The target is antibiotic biosynthesis monooxygenase from Mesorhizobium.

Target sequence: MSKINQTVNGGSVFRVDKFVVPAGAREEILAKVRTTHELLRLQHGFVQDFLLEQFSGPGEFNLVTIVEWESQAAVDNVVPIVKDAHER

Starting nanobody (VHH), numbered sequentially like the target: QVKLEESGGGLVQAGRSLRLSCAASEHLLLFSRLGWFRQAPGKERESVAVIDVTDGSTSYADSVKGRFTISRDNAKKTLYLQMNSLKPEDTAVYYCAAEYKLTGGYYSWGQGTQVTVSS

Modelled complex:
Amino acid sequence: MSKINQTVNGGSVFRVDKFVVPAGAREEILAKVRTTHELLRLQHGFVQDFLLEQFSGPGEFNLVTIVEWESQAAVDNVVPIVKDAHER
Amino acid sequence: QVKLEESGGGLVQAGRSLRLSCAASEHLLLFSRLGWFRQAPGKERESVAVIDVTDGSTSYADSVKGRFTISRDNAKKTLYLQMNSLKPEDTAVYYCAAEYKLTGGYYSWGQGTQVTVSS
Repeated sequence: MSKINQTVNGGSVFRVDKFVVPAGAREEILAKVRTTHELLRLQHGFVQDFLLEQFSGPGEFNLVTIVEWESQAAVDNVVPIVKDAHER
Repeated sequence: QVKLEESGGGLVQAGRSLRLSCAASEHLLLFSRLGWFRQAPGKERESVAVIDVTDGSTSYADSVKGRFTISRDNAKKTLYLQMNSLKPEDTAVYYCAAEYKLTGGYYSWGQGTQVTVSS
């Protein structure tokens, strides 16, 4: 089962990914997230993205990424592009 | 580049154990799910064991519950399948699979490793 896509008022589709990142993996994880988000920003239907870190306080996750797309079709179209980039 | 490489397959007698390993080229936290699938000749590929990377929950095919255990070592970027009390019915090619977190919608697959269980 893939990640949950959530539509928020206005018809947009949001992809939300949650991580529990240990301190020793932070740089590696963030580098890969940033590289992937750079590719996403170039795609049709991309709206905006956010990278949210929590360094202290209550919560199960300490890194959340959000990408807003214009439609589910935009999300579906980007999957093979990202897959190809990851396999290169 | 996402690459998965299985090892640990082979020929074993029924009742014995094997441990499969899957080395990933990326940190395992970049995936939403990690799993083992298998395909016997003439049958469809089936899910054997899956772990949700975020919450650690696991699921198993009914046919392997209590005998197989999925686990991982994040430091080694390695997924494992401990297979105990093997049966001839477990004979198959076993595939490591990982679903990438950020876009999802697809599994990356290893090349597979053959497990053959003789009576």

All structures and binding changes described here are computed predictions, not laboratory measurements.

## Design 1

L30M/R33Y edits the binder's CDR1 loop, where L30 rests against target I29 and K32, and R33 grazes target M1 and S2. The pair ranks higher than the start and becomes the working design. M30 additionally reaches target V33, while Y33 makes no lasting contact. The longer, flexible methionine may fit this helix better, although neither edit is tested alone.

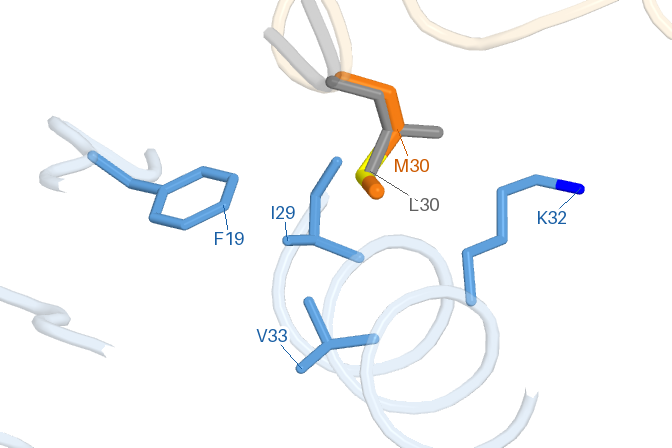
L30M beside target I29, K32 and V33, with the old side chain gray, the new one orange and target residues blue. Here and below, any dashes link polar atoms that lie close in one sampled model; the text goes by what most predictions agree on, which may be fewer bonds.

## Design 2

L29M/T103V changes a CDR1 leucine touching target P22 and a CDR3 threonine that touches target V82 and hydrogen-bonds through its backbone to target R15. Predicted binding is essentially unchanged, and the edits are dropped. M29 shifts to target V20; V103 keeps the bond and adds target V79. The threonine hydroxyl appears dispensable.

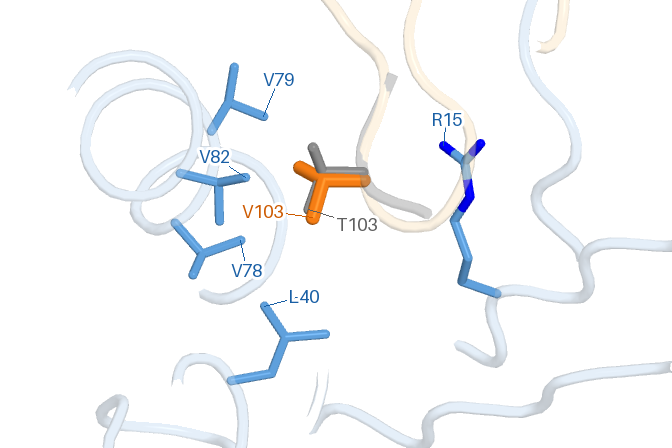
T103V with target R15, V79 and V82.

## Design 3

M30I/L102K/Y106Q alters M30 and two CDR3 residues. L102 lies against target D17, V33 and T36, with backbone bonds to R15 and D17; Y106 touches target K83 and hydrogen-bonds to H86. The design ranks far lower, with no reliable placement on the target. Burying a charge in leucine's place is one plausible cause.

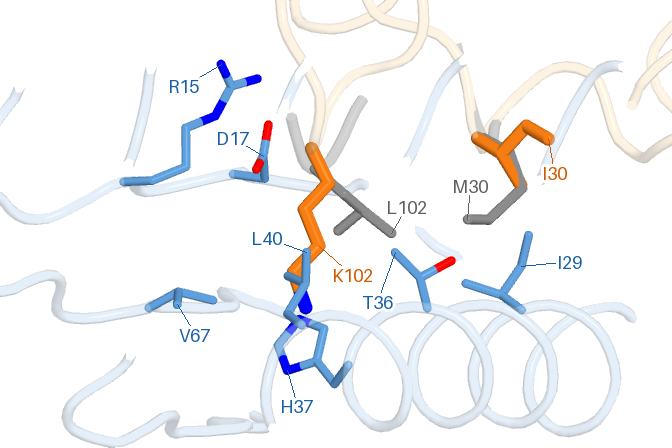
L102K and M30I overlaid on the earlier pose, near target D17, I29 and T36.

## Design 4

M30L/T103P restores leucine beside target I29, K32 and V33 and puts proline beside target V82. The modelled interaction gets weaker. P103 retains the backbone bond to target R15 and adds V79, but L30 no longer reaches target V33. That loss or proline's rigidity may be responsible.

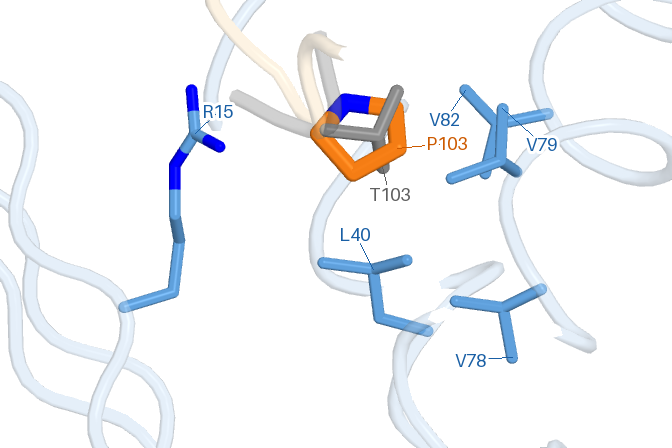
T103P with target R15, V79 and V82.

## Design 5

Y100S/Y106F replaces two CDR3 tyrosines that meet target H86, by packing and hydrogen bonding respectively. It underperforms the working design in silico. S100 has no persistent contact, and F106 touches target V79 and K83 but lacks the bonding hydroxyl. A looser hold on H86 is the likely cost.

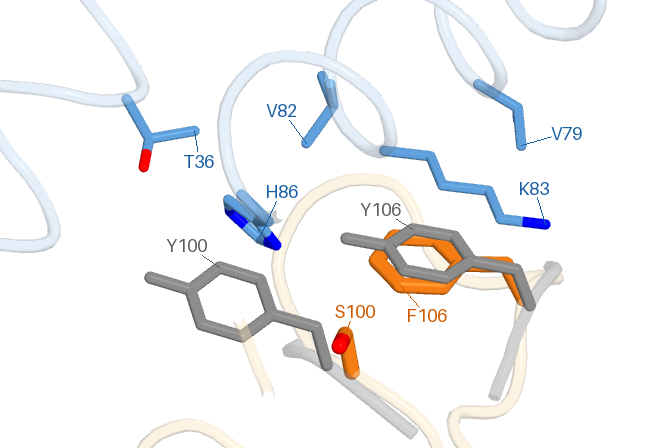
Y106F and Y100S around target V79, K83 and H86.

## Design 6

L29I/G104A changes the leucine at target P22 and a CDR3 glycine that skims target R15 and V79. The ranking stays about level, so the working design stands. Binder I29 moves to target V21 and I29, and A104 meets target K3. Gains may offset losses, as binder H27 leaves target A25 and E28.

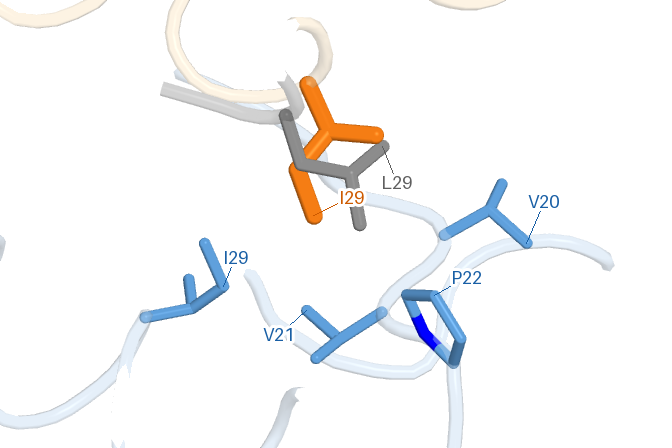
L29I among target V21, P22 and I29.

## Design 7

H27K/L102I replaces the CDR1 histidine lying against target A25, E28 and I29, and the leucine at target D17, V33 and T36. The pair is predicted to diminish binding greatly, and no dependable complex emerges. Isoleucine's branch near the backbone may fit poorly, or the lysine may disturb CDR1.

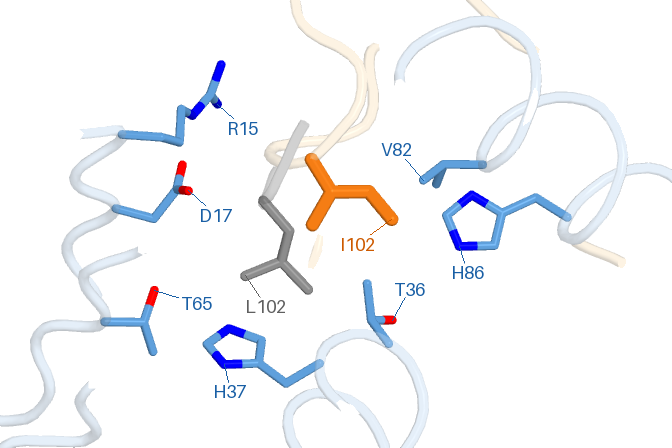
L102I overlaid on the earlier pose, near target R15, D17 and T36.

## Design 8

L102R/Y106P exchanges the same leucine and the tyrosine bonded to target H86. The design ranks far lower, and its binding geometry is uncertain. Arginine probably suits the partly nonpolar site badly, while proline removes both the aromatic ring and its hydroxyl.

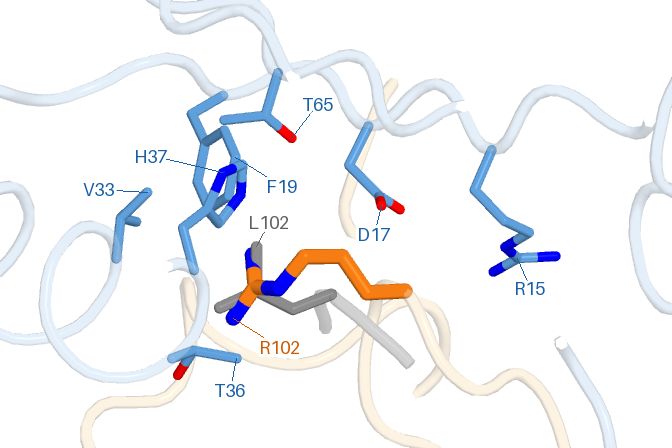
L102R with target D17, F19, V33 and T36.

## Design 9

M30F/T54Q/G104Q enlarges M30 at target I29, K32 and V33, CDR2 residue T54 at target F61, and the glycine near target R15. The modelled interaction gets much weaker, with no settled arrangement. Crowding is plausible but cannot be assigned to one edit.

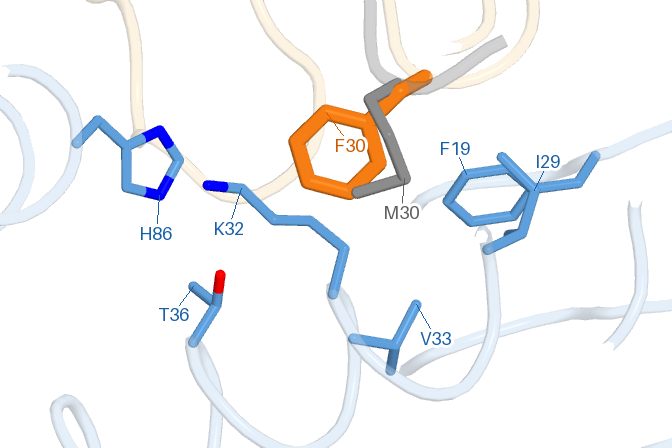
M30F beside target I29, K32 and V33.

## Design 10

K101V/L102Y changes L102 and its CDR3 neighbour K101, which lies against target F19 and hydrogen-bonds to the target K18 backbone. It underperforms severely in silico, leaving no trustworthy contacts. Valine cannot make lysine's side-chain bond, and tyrosine may be too large for leucine's site.

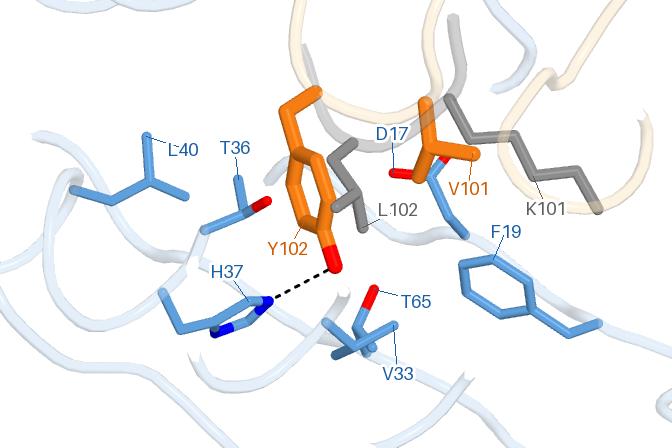
L102Y and K101V with target D17, F19, V33 and T36.

## Design 11

L102N/T103M/G104S rewrites the CDR3 stretch facing target R15, D17 and V82. These edits are predicted to destabilize the complex greatly, and the binder's position is unresolved. Polar asparagine may be a poor substitute for leucine's hydrophobic packing, though its neighbours could contribute.

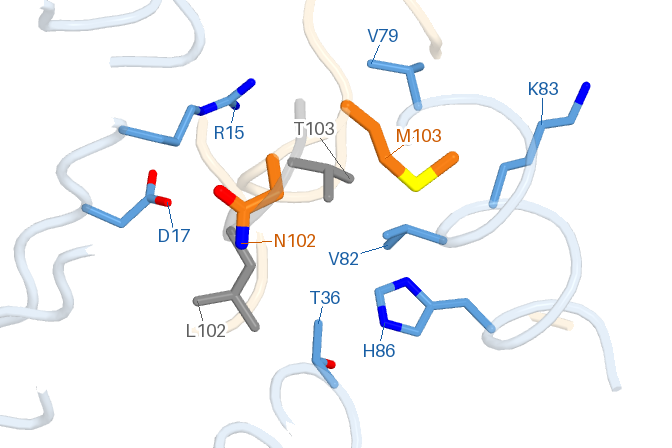
L102N and T103M near target R15, D17, T36 and V82.

## Design 12

K101P/Y106G removes the side chains bonded to the target K18 backbone and to target H86. The result ranks far lower and docks in no convincing way. Beyond losing those bonds, rigid proline and flexible glycine could reshape CDR3.

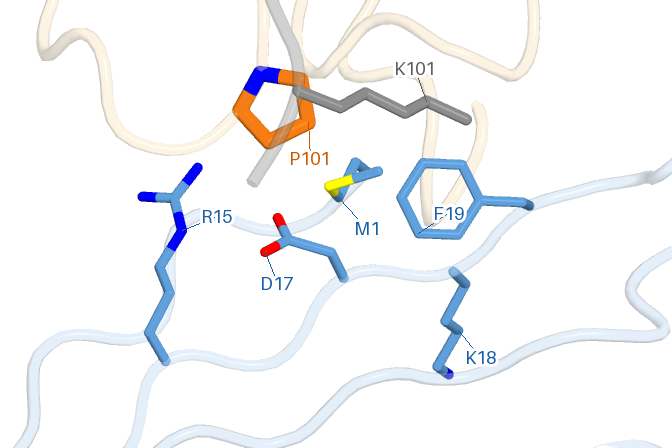
K101P beside target D17, K18 and F19.

## Design 13

K101R/Y106E changes the same partners of target K18 and H86. The modelled interaction weakens. R101 reproduces lysine's contacts, whereas E106 touches target V79 and K83 without bonding to H86. This suggests a cost at position 106, without clearing arginine.

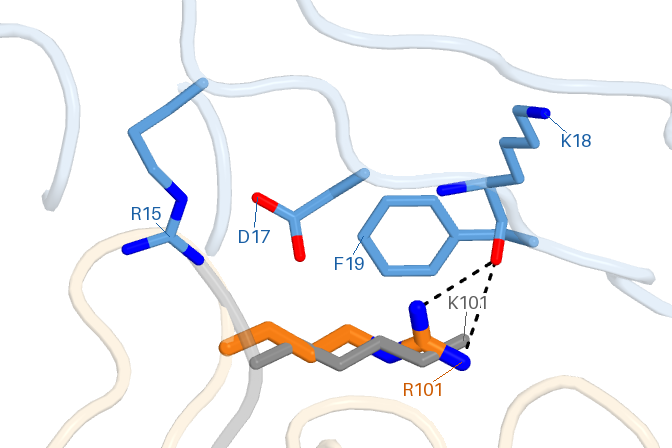
K101R beside target K18 and F19.

## Design 14

L29I/K101R/G104L edits the residues at target P22, at K18 and F19, and near R15, respectively. The combination is predicted to diminish binding. Binder I29 meets target V21 and I29, R101 adds target D17, and L104 leans on target R15. Elsewhere, M30 loses target V33 and H27 loses target A25, so the larger CDR3 residues may displace CDR1.

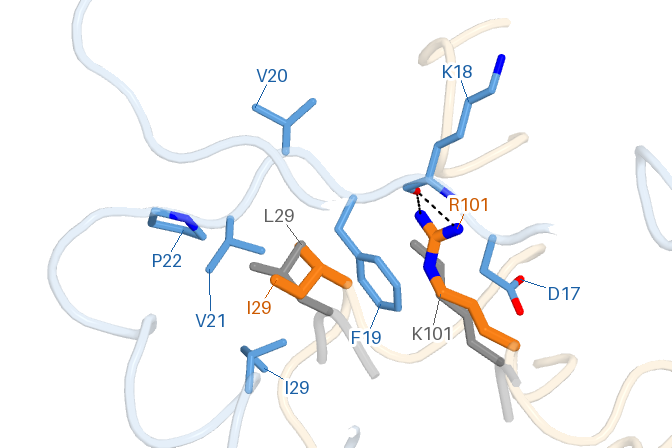
L29I and K101R with target D17, F19, V21 and I29.

## Design 15

L28P/M30L/T103F changes L28, a CDR1 residue with no regular target partner, along with M30 at target V33 and T103 at target V82. It ranks far below the working design. F103 gains contacts with target W69, V75, V78 and V79, but L30 loses target V33 and binder E26 approaches the like-charged target E28. A disturbed CDR1 may outweigh the added packing.

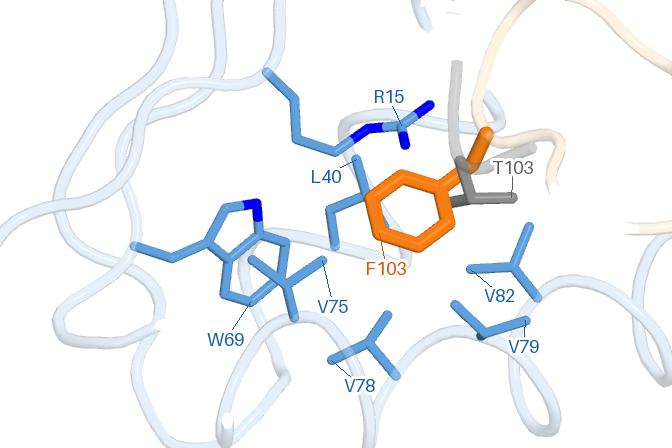
T103F among target W69, V75, V78, V79 and V82.

## Design 16

Y100W/G105N replaces the tyrosine against target H86 and a CDR3 glycine that brushes target V79. The pair is predicted to boost binding greatly and joins L30M/R33Y in the working design. W100 stays against H86, N105 hydrogen-bonds to target R15, and binder T54 gains a bond to the target K18 backbone. The broader ring, the new bonds or both may explain the gain.

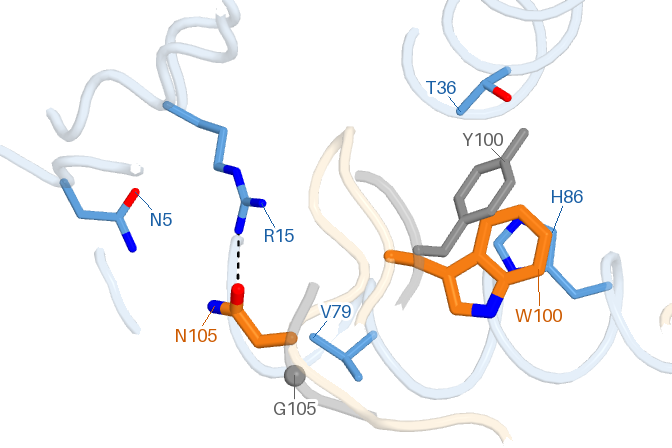
Y100W and G105N with target R15, V79 and H86.

## Design 17

Y33E/K101G/Y106G changes Y33, now touching target M1, and strips the side chains bonded to target K18 and H86. It heavily underperforms the new working design in silico, with no credible bound structure. The glycines probably sacrifice packing and hydrogen bonds while loosening CDR3.

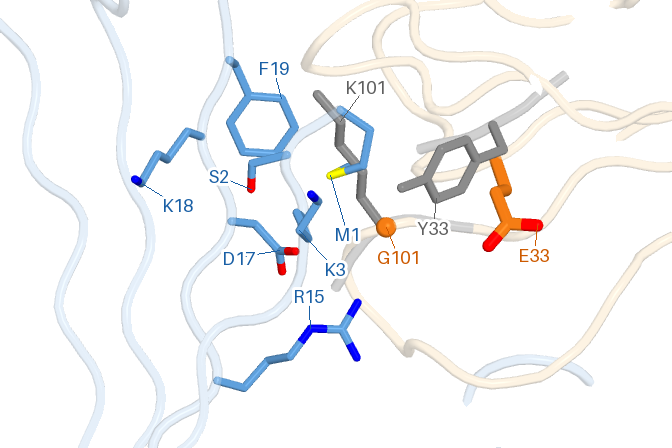
K101G and Y33E near target M1, D17, K18 and F19.

## Design 18

L29I/D52N edits binder L29, now against target I29, and CDR2 residue D52, which has no consistent target contact. The design ranks lower and is set aside. The isoleucine adds target V21, and N52 remains unengaged. These contacts do not explain the decline.

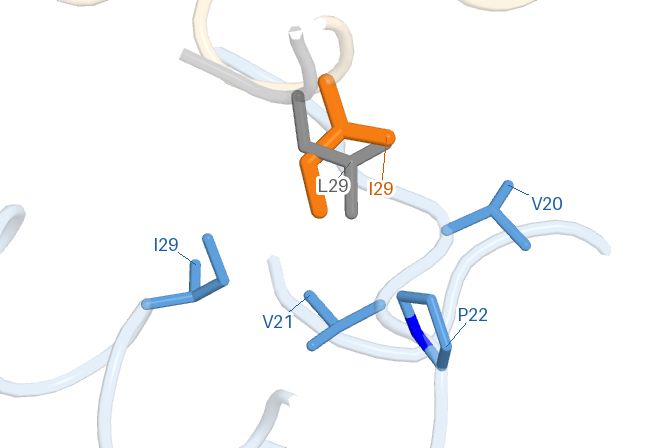
L29I with target V21, P22 and I29.

## Design 19

Y33H/D52Y/T103F changes Y33 at target M1, the unengaged D52, and T103, now against target W69. The edits are predicted to stabilize the complex and are kept. Neither H33 nor Y52 holds a target contact, while F103 forms a backbone bond to target R15 and nestles among T36, L40, V78 and V82. Filling this largely hydrophobic pocket plausibly helps, but T103F is not isolated, and design 15 suggests that its value depends on the accompanying residues.

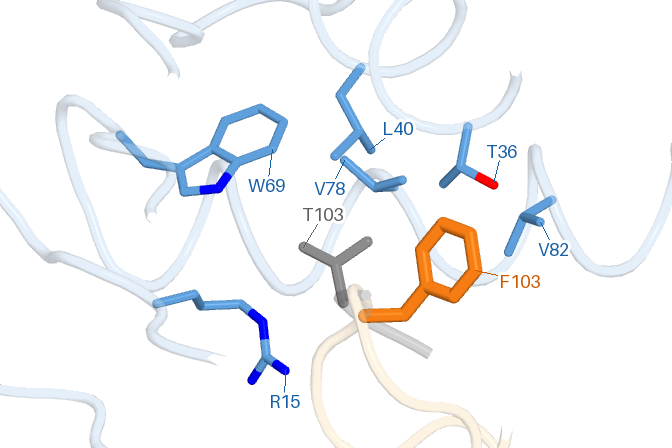
T103F among target R15, T36, L40, V78 and V82.

## Final design

Design 19 is the best overall and ranks far above the start, carrying L30M/R33H/D52Y/Y100W/T103F/G105N.

Final sequence: QVKLEESGGGLVQAGRSLRLSCAASEHLLMFSHLGWFRQAPGKERESVAVIYVTDGSTSYADSVKGRFTISRDNAKKTLYLQMNSLKPEDTAVYYCAAEWKLFGNYYSWGQGTQVTVSS

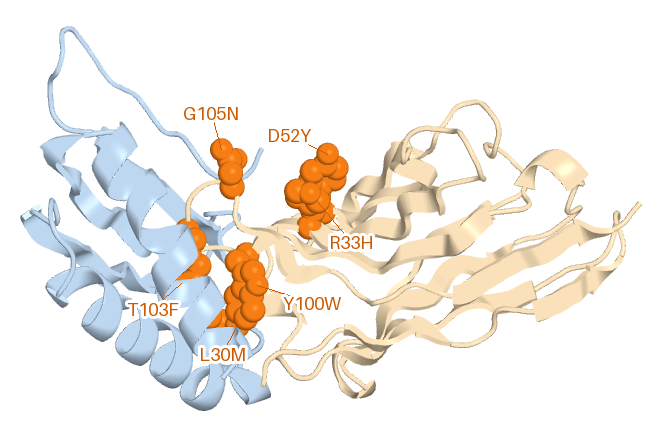
The final complex, with the target pale blue, the binder pale orange and side chains that differ from the start as orange spheres.

## What the predictions favor

The predictions favor an interface centred on CDR3, although combined edits make each preference an inference. Aromatic residues at binder positions 100 and 106 hold target H86, with tryptophan at 100 and a hydrogen-bonding tyrosine at 106. K101 reaches the target K18 backbone, and L102 fits among target D17, F19, V33 and T36. Position 103 can accommodate phenylalanine against target L40, V78 and V82. N105 accompanies the largest gain, though its bond to target R15 is not among the final contacts.

Outside CDR3, flexible M30 appears to suit target K32 and V33. Binder E26 forms a salt bridge with target K32, H27 and L29 cover target I29, T54 meets target K18 and F61, and framework V2 makes a backbone bond with target H86.

The predictions disfavor designs that replace K101, L102 or Y106, even conservatively, or that exchange M30 for leucine, isoleucine or phenylalanine. Every design introducing proline or glycine into these loops also ranks lower, and extra contacts alone do not ensure stronger predicted binding.